Nanobody mutants against a Rhodococcus ferredoxin subunit

The target is the non-heme iron oxygenase ferredoxin subunit from Rhodococcus.

Target sequence: MESTKARLCSFSDLKEGDVIKASSDPPIAAYLVNGEVFATSNICTHGNSELSDGYLDGDRIECGLHLAQFCIRTGAPGAPAAVPLATYNVEVIDGDVYVDLPAQPI

Starting nanobody (numbered sequentially, not by an antibody scheme): EVQLVESGGGLVQAGGSLRLSCVASGITSSDSTQAWYRQPPGNERDWVATIWDGKPYYADSVKGRFTVSRDNAKNTLYLQMNSLEPEDTATYYCWDHDYDIWGQGTLVTVSS

The two are predicted to dock like this:
């Protein structure tokens, strides 16, 4: 396995239709949409603002500073954004939200 | 006047290749951020690939098959499309981030 599982938050920290800052290092935002949890980089690729301060509309997160939009499922940008967000595999285990992170060799 | 003009679209059989070009005029674009989007028939415009700070980025659906590149001397953005599938059928548009402009599009049809 070239990935490790990292705990982000309790599932109870998430509200339907909401986004939170789930980690600062690496910067990860977590989303709850239709009962499903998603995770992306929390750094907007358009302007380096935090997406957790933005606006979630369905499965699209809008950066609050520059109104760039991204798909939370795939990270795909919509103009005026040009660069995709990183996305993470998510599991909910015993009421806690986990993501797979790339392993770092030492 | 600032314009983007795409070309190179056409009909190709599955497994084939095409190279799209997007010629920019009125833009000095040595460090420009430019992208390809595509619109399949009856669907929304989807992101395909971006050149940003000299680095390419790709949608998962095209990774390994498509290559975006740029010739600064010709002010031209390219999309090399290999191993084409019918699902790649779409009108392909280039987009310039800094000017927020689109080309008119070039149609790619991939037959099985």
């Amino acid at each position: 396995m070239e990935s490790t599982k990292a705990r982000l938050c309790s599932f109870s920290d998430l509200k339907e239709g909401d986004v939170i800052k789930a980690s600062s290092d690496p910067p990860i935002a977590a989303y709850l949409v239709n009962g499903e949890v998603f995770a992306t980089s929390n750094i907007c690729t358009h302007g380096n603002s935090e997406l957790s301060d933005g606006y979630l509309d369905g499965d699209r997160i809008e950066c609050g500073l520059h109104l760039a939009q991204f798909c939370i499922r795939t990270g795909a940008p919509g103009a005026p954004a040009a660069v995709p967000l990183a996305t993470y595999n998510v599991e909910v285990i015993d009421g806690d939200v986990y993501v797979d992170l790339p392993a770092q060799p030492i | 006047e600032v314009q983007l003009v795409e070309s190179g679209g056409g009909l190709v059989q599955a497994g084939g290749s095409l190279r799209l070009s997007c010629v920019a005029s009125g833009i000095t674009s040595s460090d420009s951020t430019q992208a390809w989007y595509r619109q399949p028939p009856g669907n929304e415009r989807d992101w395909v690939a971006t050149i940003w700070d000299g680095k390419p980025y790709y949608a998962d659906s095209v990774k390994g098959r498509f290559t975006v590149s740029r010739d600064n001397a010709k002010n031209t953005l390219y999309l090399q499309m290999n191993s084409l599938e019918p699902e790649d059928t779409a009108t392909y548009y280039c987009w310039d981030h800094d000017y927020d402009i689109w080309g008119q599009g070039t149609l790619v049809t991939v037959s099985s």

All structures and binding effects here are computed predictions, and none should be taken as an experimental measurement.

1. With the starting nanobody as the parent, what does H97->E in its CDR3 do? Result: The mutant is a poorer predicted binder. The mutation replaces an imidazole ring with a negatively charged carboxylate. Neither the parent nor the mutant settles into a reliable position on the target, so there are no dependable contacts to explain the difference. The parent stays.

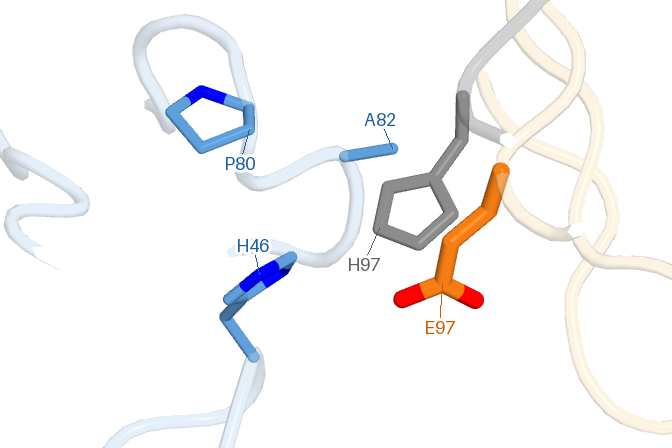
H97->E is shown near target H46, P80 and A82, with the old side chain in gray, the new one in orange and target residues in blue. Dashes in these pictures mark polar contacts in a single prediction; the text goes by what most predictions agree on, which may be fewer bonds.

2. How does the nanobody fare with T50->Y + W52->H, both in CDR2? Result: This pair makes a poorer predicted binder. A small polar side chain becomes a large aromatic one, while a nearby indole shrinks to a more polar ring. The binding mode remains uncertain, and the two effects cannot be separated.

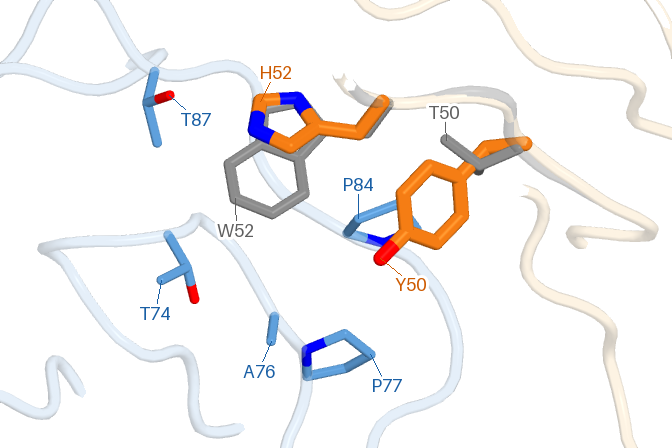
T50->Y + W52->H is shown near target T74, A76, P77 and P84, with the parent overlaid on the mutant's pose.

3. What follows from T50->I + Y57->R in CDR2 + H97->F in CDR3? Result: A poorer predicted binder follows. Positions 50 and 97 become more hydrophobic and position 57 gains a positive charge, but the mutant is no more clearly docked than its parent. No contact can be blamed.

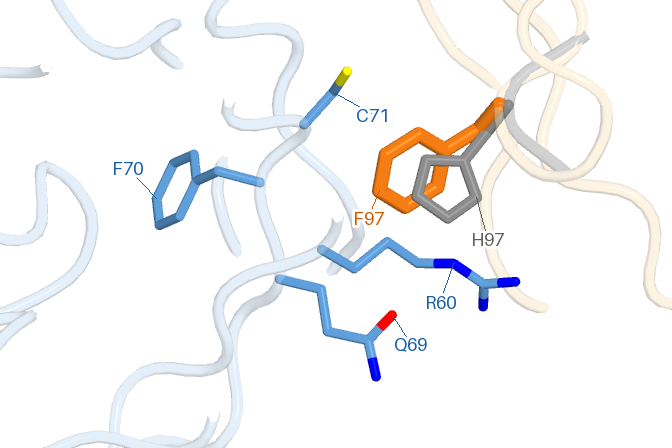
H97->F is shown near target R60, Q69, F70 and C71, with the parent overlaid on the mutant's pose.

4. What about T50->I + Y57->R, with the binder's H97 left in place? Result: This mutant is also a poorer predicted binder than the parent. The CDR2 pair is therefore unfavorable even without a phenylalanine at 97, although the lack of a trustworthy pose leaves the reason open.

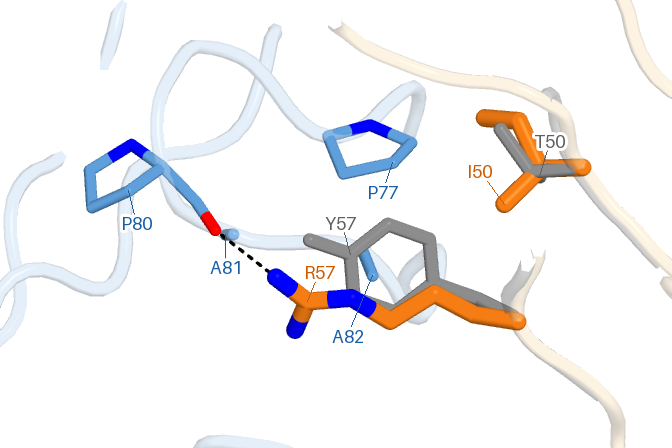
Y57->R + T50->I is shown near target P77, P80, A81 and A82, with the parent overlaid on the mutant's pose.

5. How does T33->F + Y57->D + W95->S, one mutation in each CDR, compare with the parent? Result: It is a poorer predicted binder. CDR1 gains an aromatic ring while CDR2 and CDR3 each lose one. Again the complex is too uncertain for contacts to be read, and the starting nanobody remains the parent.

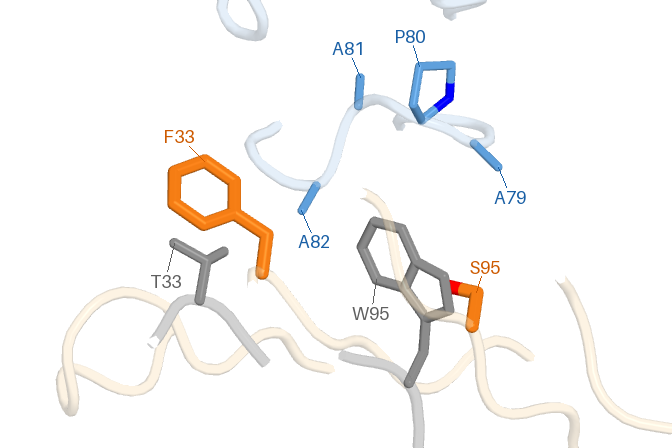
W95->S + T33->F is shown near target A79, P80, A81 and A82.

6. What is the effect of D100->E in CDR3? Result: The mutant is a better predicted binder. Unlike its parent, it takes up a credible position on the target, in which E100 grazes target H46. Glutamate keeps the charge of aspartate and extends it by one methylene, which may help it reach the histidine, though so light a contact hardly explains the whole change. This mutant becomes the parent.

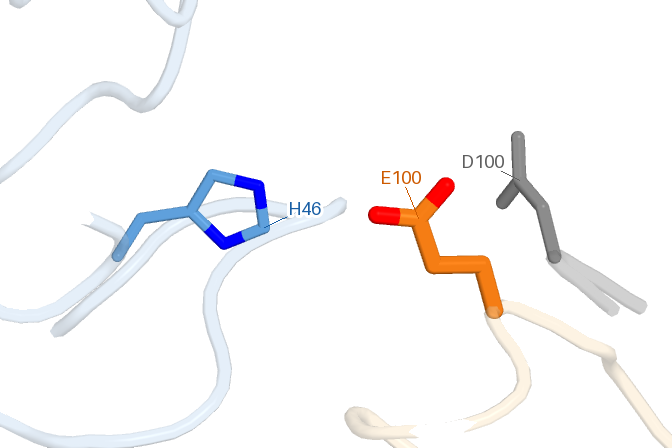
D100->E is shown near target H46.

7. On this parent, what does Y57->H in CDR2 do? Result: It yields a poorer predicted binder. The binder's Y57 rests against target P84, whereas the histidine mutant has no reliable pose. Aromatic faces pair well with proline rings, and the smaller, more polar imidazole probably offers a less suitable surface. Tyrosine stays.

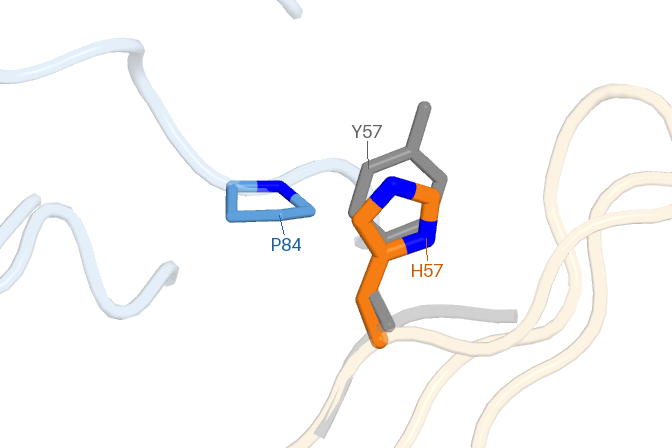
Y57->H is shown near target P84.

8. What happens with Y57->R in CDR2 and W95->Y + E100->D in CDR3? Result: The mutant is a far poorer predicted binder. In the parent, Y57 lies against target P84, W95 presses on target P80 and hydrogen-bonds to its backbone, and E100 brushes target H46. The mutant no longer docks convincingly. Both proline contacts are disturbed and the earlier gain at 100 is reversed, so the loss cannot be pinned on one mutation.

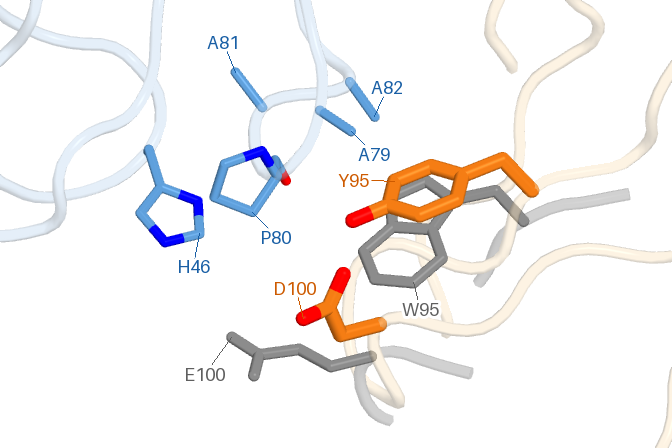
W95->Y + E100->D is shown near target H46, A79, P80, A81 and A82.

9. What does H97->E do in a parent that carries E100? Result: Here it gives a better predicted binder. The binder's H97 hydrogen-bonds to target H46 and packs against target H46, A81 and A82. E97 keeps these contacts and adds a hydrogen bond to the backbone of A82, plausibly because a carboxylate is a good acceptor for a backbone NH. The same mutation was unfavorable in mutant 1, so its value depends on the rest of the binder. E97 joins E100 in the parent.

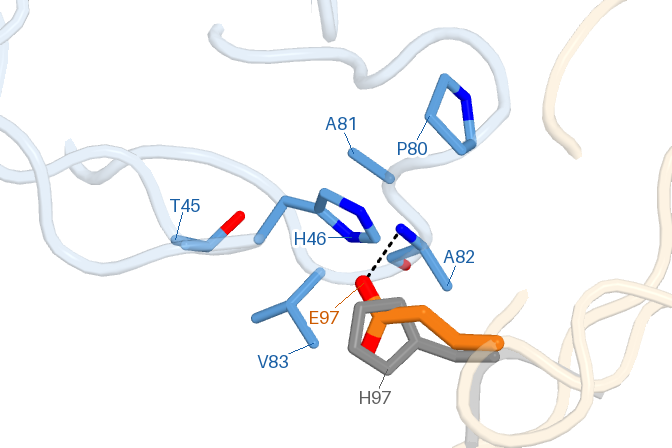
H97->E is shown near target T45, H46, P80, A81, A82 and V83.

10. How does the binder respond to T50->I in CDR2 and W95->Y + E100->L in CDR3? Result: It becomes a far poorer predicted binder, with no well-defined pose. The parent's T50 packs against target A82 and hydrogen-bonds to its backbone. W95 covers target A79 and P80 and bonds to the P80 backbone, while E100 lightly touches target H46 and P80. The mutations remove a hydroxyl, an indole NH and a charge, and any of these losses could contribute.

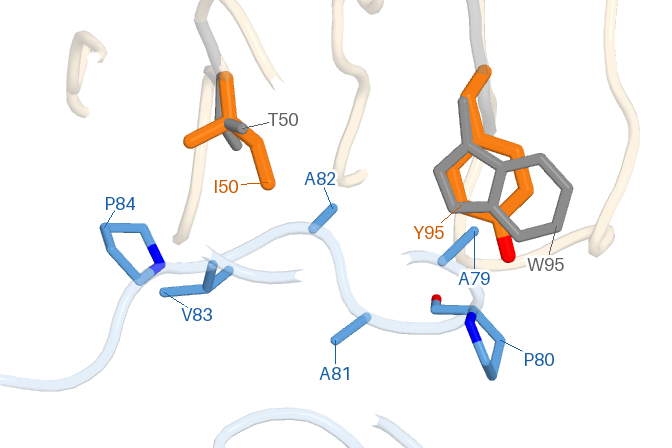
W95->Y + T50->I is shown near target A79 through P84, with the mutant overlaid on the parent's pose.

11. What comes of T50->L in CDR2 + E97->Y in CDR3? Result: The outcome is a far poorer predicted binder. The parent's T50 and E97 both hydrogen-bond to the backbone of target A82, and E97 also bonds to target H46. The mutant cannot be placed with confidence. Leucine has no polar side-chain group and tyrosine is much bulkier than glutamate, so the pair probably disrupts the grip on A82. The parent is unchanged.

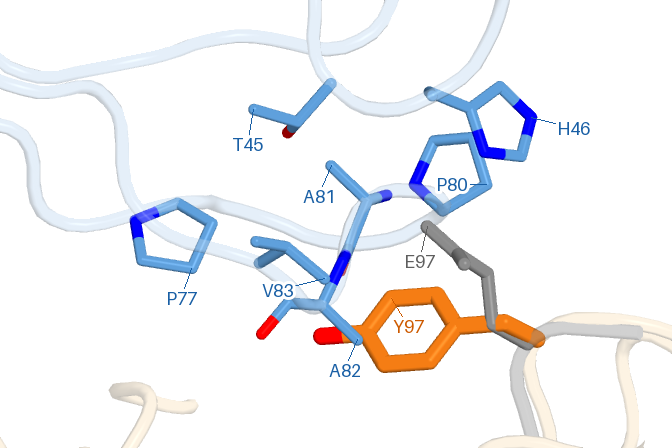
E97->Y is shown near target H46, P80, A81, A82 and V83, with the mutant overlaid on the parent's pose.

12. What does T33->W in CDR1 do? Result: This single mutation makes a far poorer predicted binder. The binder's T33 only skims target A82 and V83, yet with tryptophan there the pose becomes unreliable. A light contact need not mean spare room, and the indole is probably too large to fit beside this target loop.

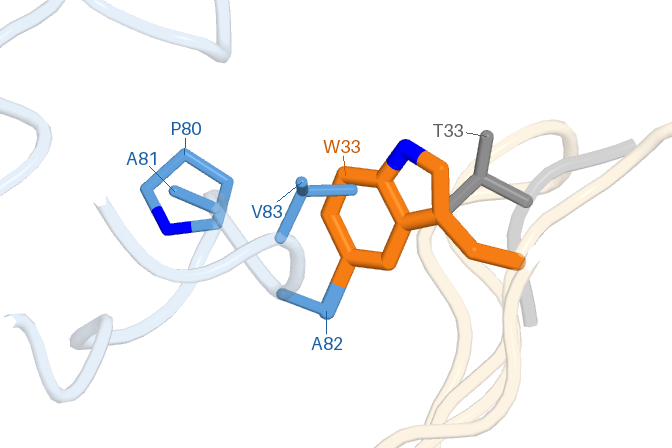
T33->W is shown near target P80, A81, A82 and V83.

13. How does T50->I in CDR2 fare by itself? Result: The mutant is a far poorer predicted binder. The parent's T50 sits against target A82 and hydrogen-bonds to its backbone, and the isoleucine version loses the defined pose altogether. Both side chains are beta-branched, but isoleucine is larger and lacks the hydroxyl, which suggests that the site needs a small hydrogen-bonding residue. This mutation alone could account for the large loss in mutant 10.

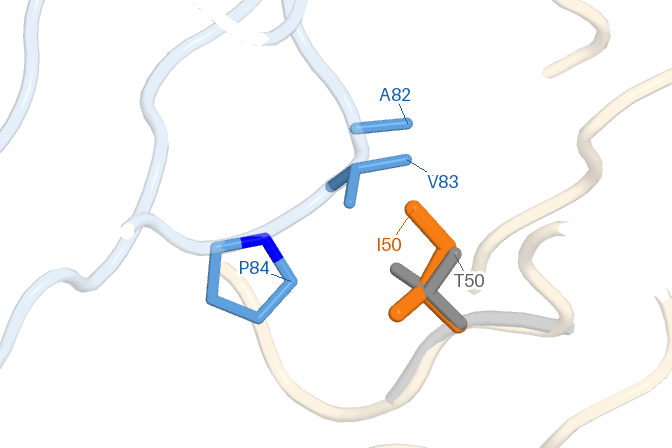
T50->I is shown near target A82, V83 and P84, with the mutant overlaid on the parent's pose.

14. What is the effect of T33->N in CDR1 + W95->A in CDR3? Result: Together they give a far poorer predicted binder that lacks a dependable pose. Alanine cannot reproduce the packing of the binder's W95 on target A79 and P80, or an indole's hydrogen bond to the P80 backbone. That looks more costly than altering the faint contact of T33 with target A82 and V83, but the pair does not isolate either mutation.

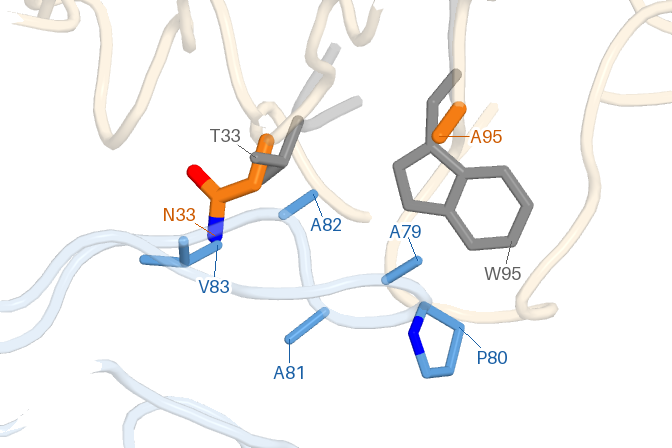
W95->A + T33->N is shown near target A79, P80, A81, A82 and V83.

15. What follows from S29->I in CDR1 + W52->Q in CDR2? Result: A better predicted binder follows. Position 29 has no lasting target contact before or after, and Q52 packs against target V83 as W52 did. The gains appear elsewhere in the binder: W47 hydrogen-bonds to the target A82 backbone, Y57 packs against target V83, and E100 hydrogen-bonds to target H46. A slimmer residue at 52 may let its neighbors settle closer, though I29 could also contribute. Both mutations pass into the parent.

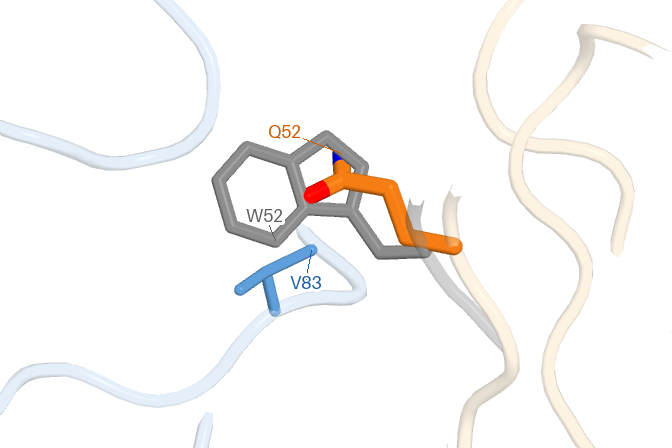
W52->Q is shown near target V83.

16. What happens with T28->D + Q34->L in the CDR1 region + G54->T in CDR2? Result: The mutant is a better predicted binder. None of these positions touches the target consistently, either before or after, and the binder's E100 actually loses its hydrogen bond to target H46. The contacts do not explain the gain, which might come from the shape or stability of the binder's loops. All three mutations are carried forward.

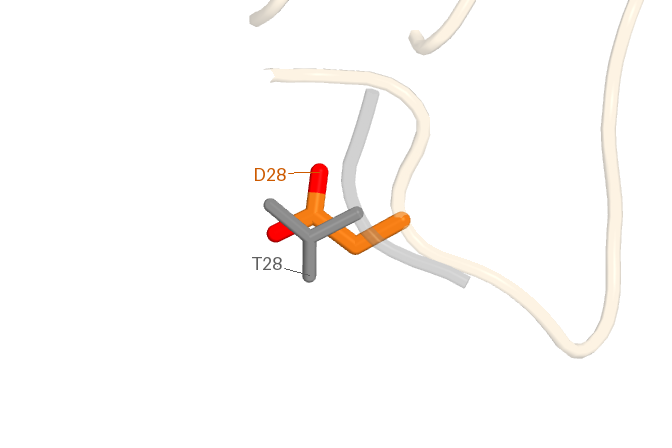
T28->D is shown, with no target residue close enough to be drawn.

17. How does T33->S in CDR1 with Q52->T + Y57->S in CDR2 compare with this parent? Result: It is a far poorer predicted binder. S33 still grazes target A82 and V83, and T52 grazes target V83, much as the old residues do. The clear difference is at 57, where tyrosine spans target V83 and P84 but serine reaches only P84. Shrinking three side chains around V83 may leave it poorly covered.

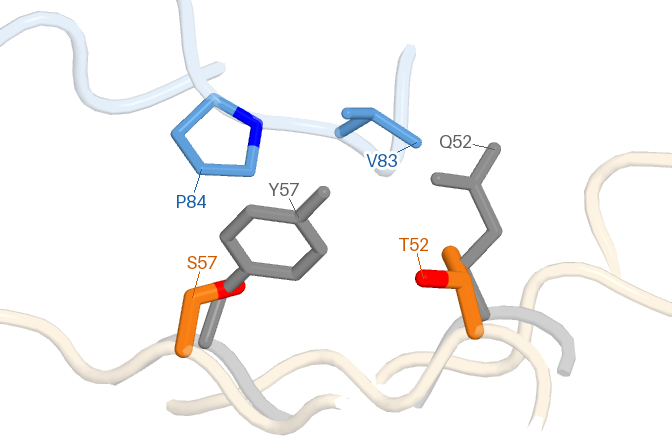
Y57->S + Q52->T is shown near target V83 and P84.

18. What does Q52->I in CDR2 do? Result: It produces a poorer predicted binder. The parent's Q52 only brushes target V83, and isoleucine packs against it more fully, as might be expected of two hydrophobic side chains. However, the binder's Y57 loses its own contact with V83. The two residues appear to compete for the valine, so a local gain can cost more next door. Q52 stays.

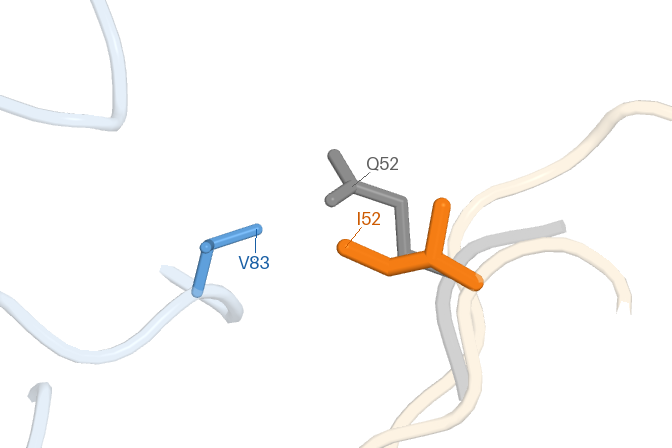
Q52->I is shown near target V83.

19. How does Y57->S in CDR2 fare by itself? Result: The mutant is a poorer predicted binder. Serine keeps a contact with target P84 but loses the one that tyrosine makes with target V83, probably because it is too short to span both. The loss is smaller than in mutant 17, which suggests that the mutations at 33 and 52, singly or together, add to the cost there. The parent is retained.

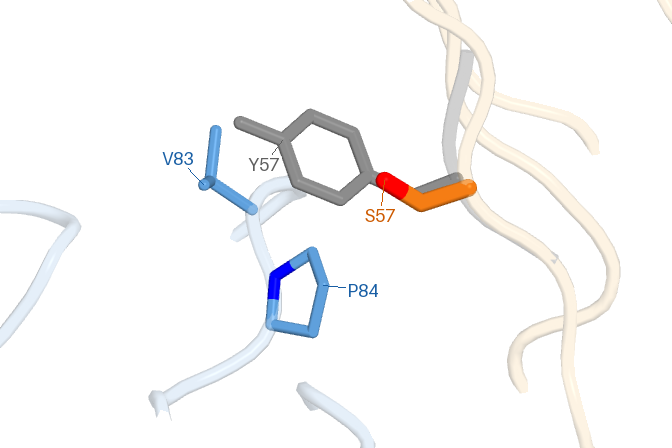
Y57->S is shown near target V83 and P84.

The best design overall is mutant 16, which carries T28->D + S29->I + Q34->L + W52->Q + G54->T + H97->E + D100->E. It is a far better predicted binder than the starting nanobody, and its modelled interface is moderately confident.

Final sequence: EVQLVESGGGLVQAGGSLRLSCVASGIDISDSTLAWYRQPPGNERDWVATIQDTKPYYADSVKGRFTVSRDNAKNTLYLQMNSLEPEDTATYYCWDEDYEIWGQGTLVTVSS

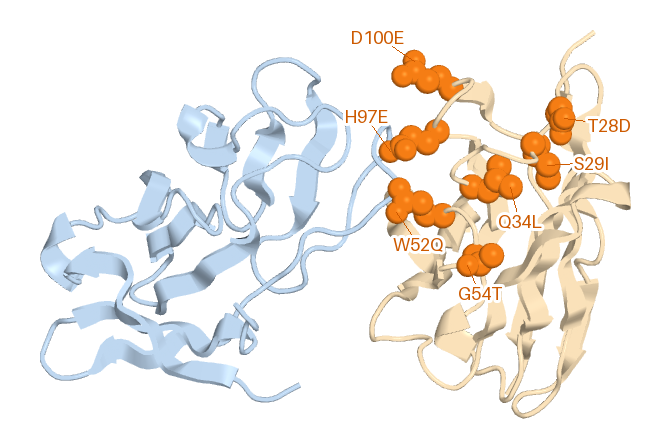
The final complex is shown with the target in pale blue, the binder in pale orange and side chains that differ from the start as orange spheres.

What does this target want from a binder? The site consists of loops, chiefly H46 and the stretch from A76 to P84, which is rich in alanine and proline. Such a stretch offers small nonpolar surfaces and backbone groups, and the predictions favor aromatic side chains to cover the former and well-placed polar groups to bond with the latter.

In the binder, W95 packs on target P80 and hydrogen-bonds to its backbone, and Y57 spans target V83 and P84. The framework adds further aromatics, none of which was mutated. Y37 lies against target G78 and A79 and bonds to the backbone of A79 and A81, W47 covers target A76, P77 and P84, and W102 meets target A79. The backbone of target A82 is held by two polar binder residues, the small T50 and the acidic E97, which also packs against target H46. At the edge of the interface, the predictions favor glutamate over aspartate at binder position 100, and glutamine over isoleucine at 52.

They disfavor a large ring at binder position 33, a hydrophobic replacement for T50, and smaller residues in place of Y57. Every mutant that replaces W95 is also a poorer predicted binder, although that position is never changed alone. Above all, the predictions favor keeping the backbone hydrogen bonds and aromatic cover intact, without added bulk that crowds the target loop.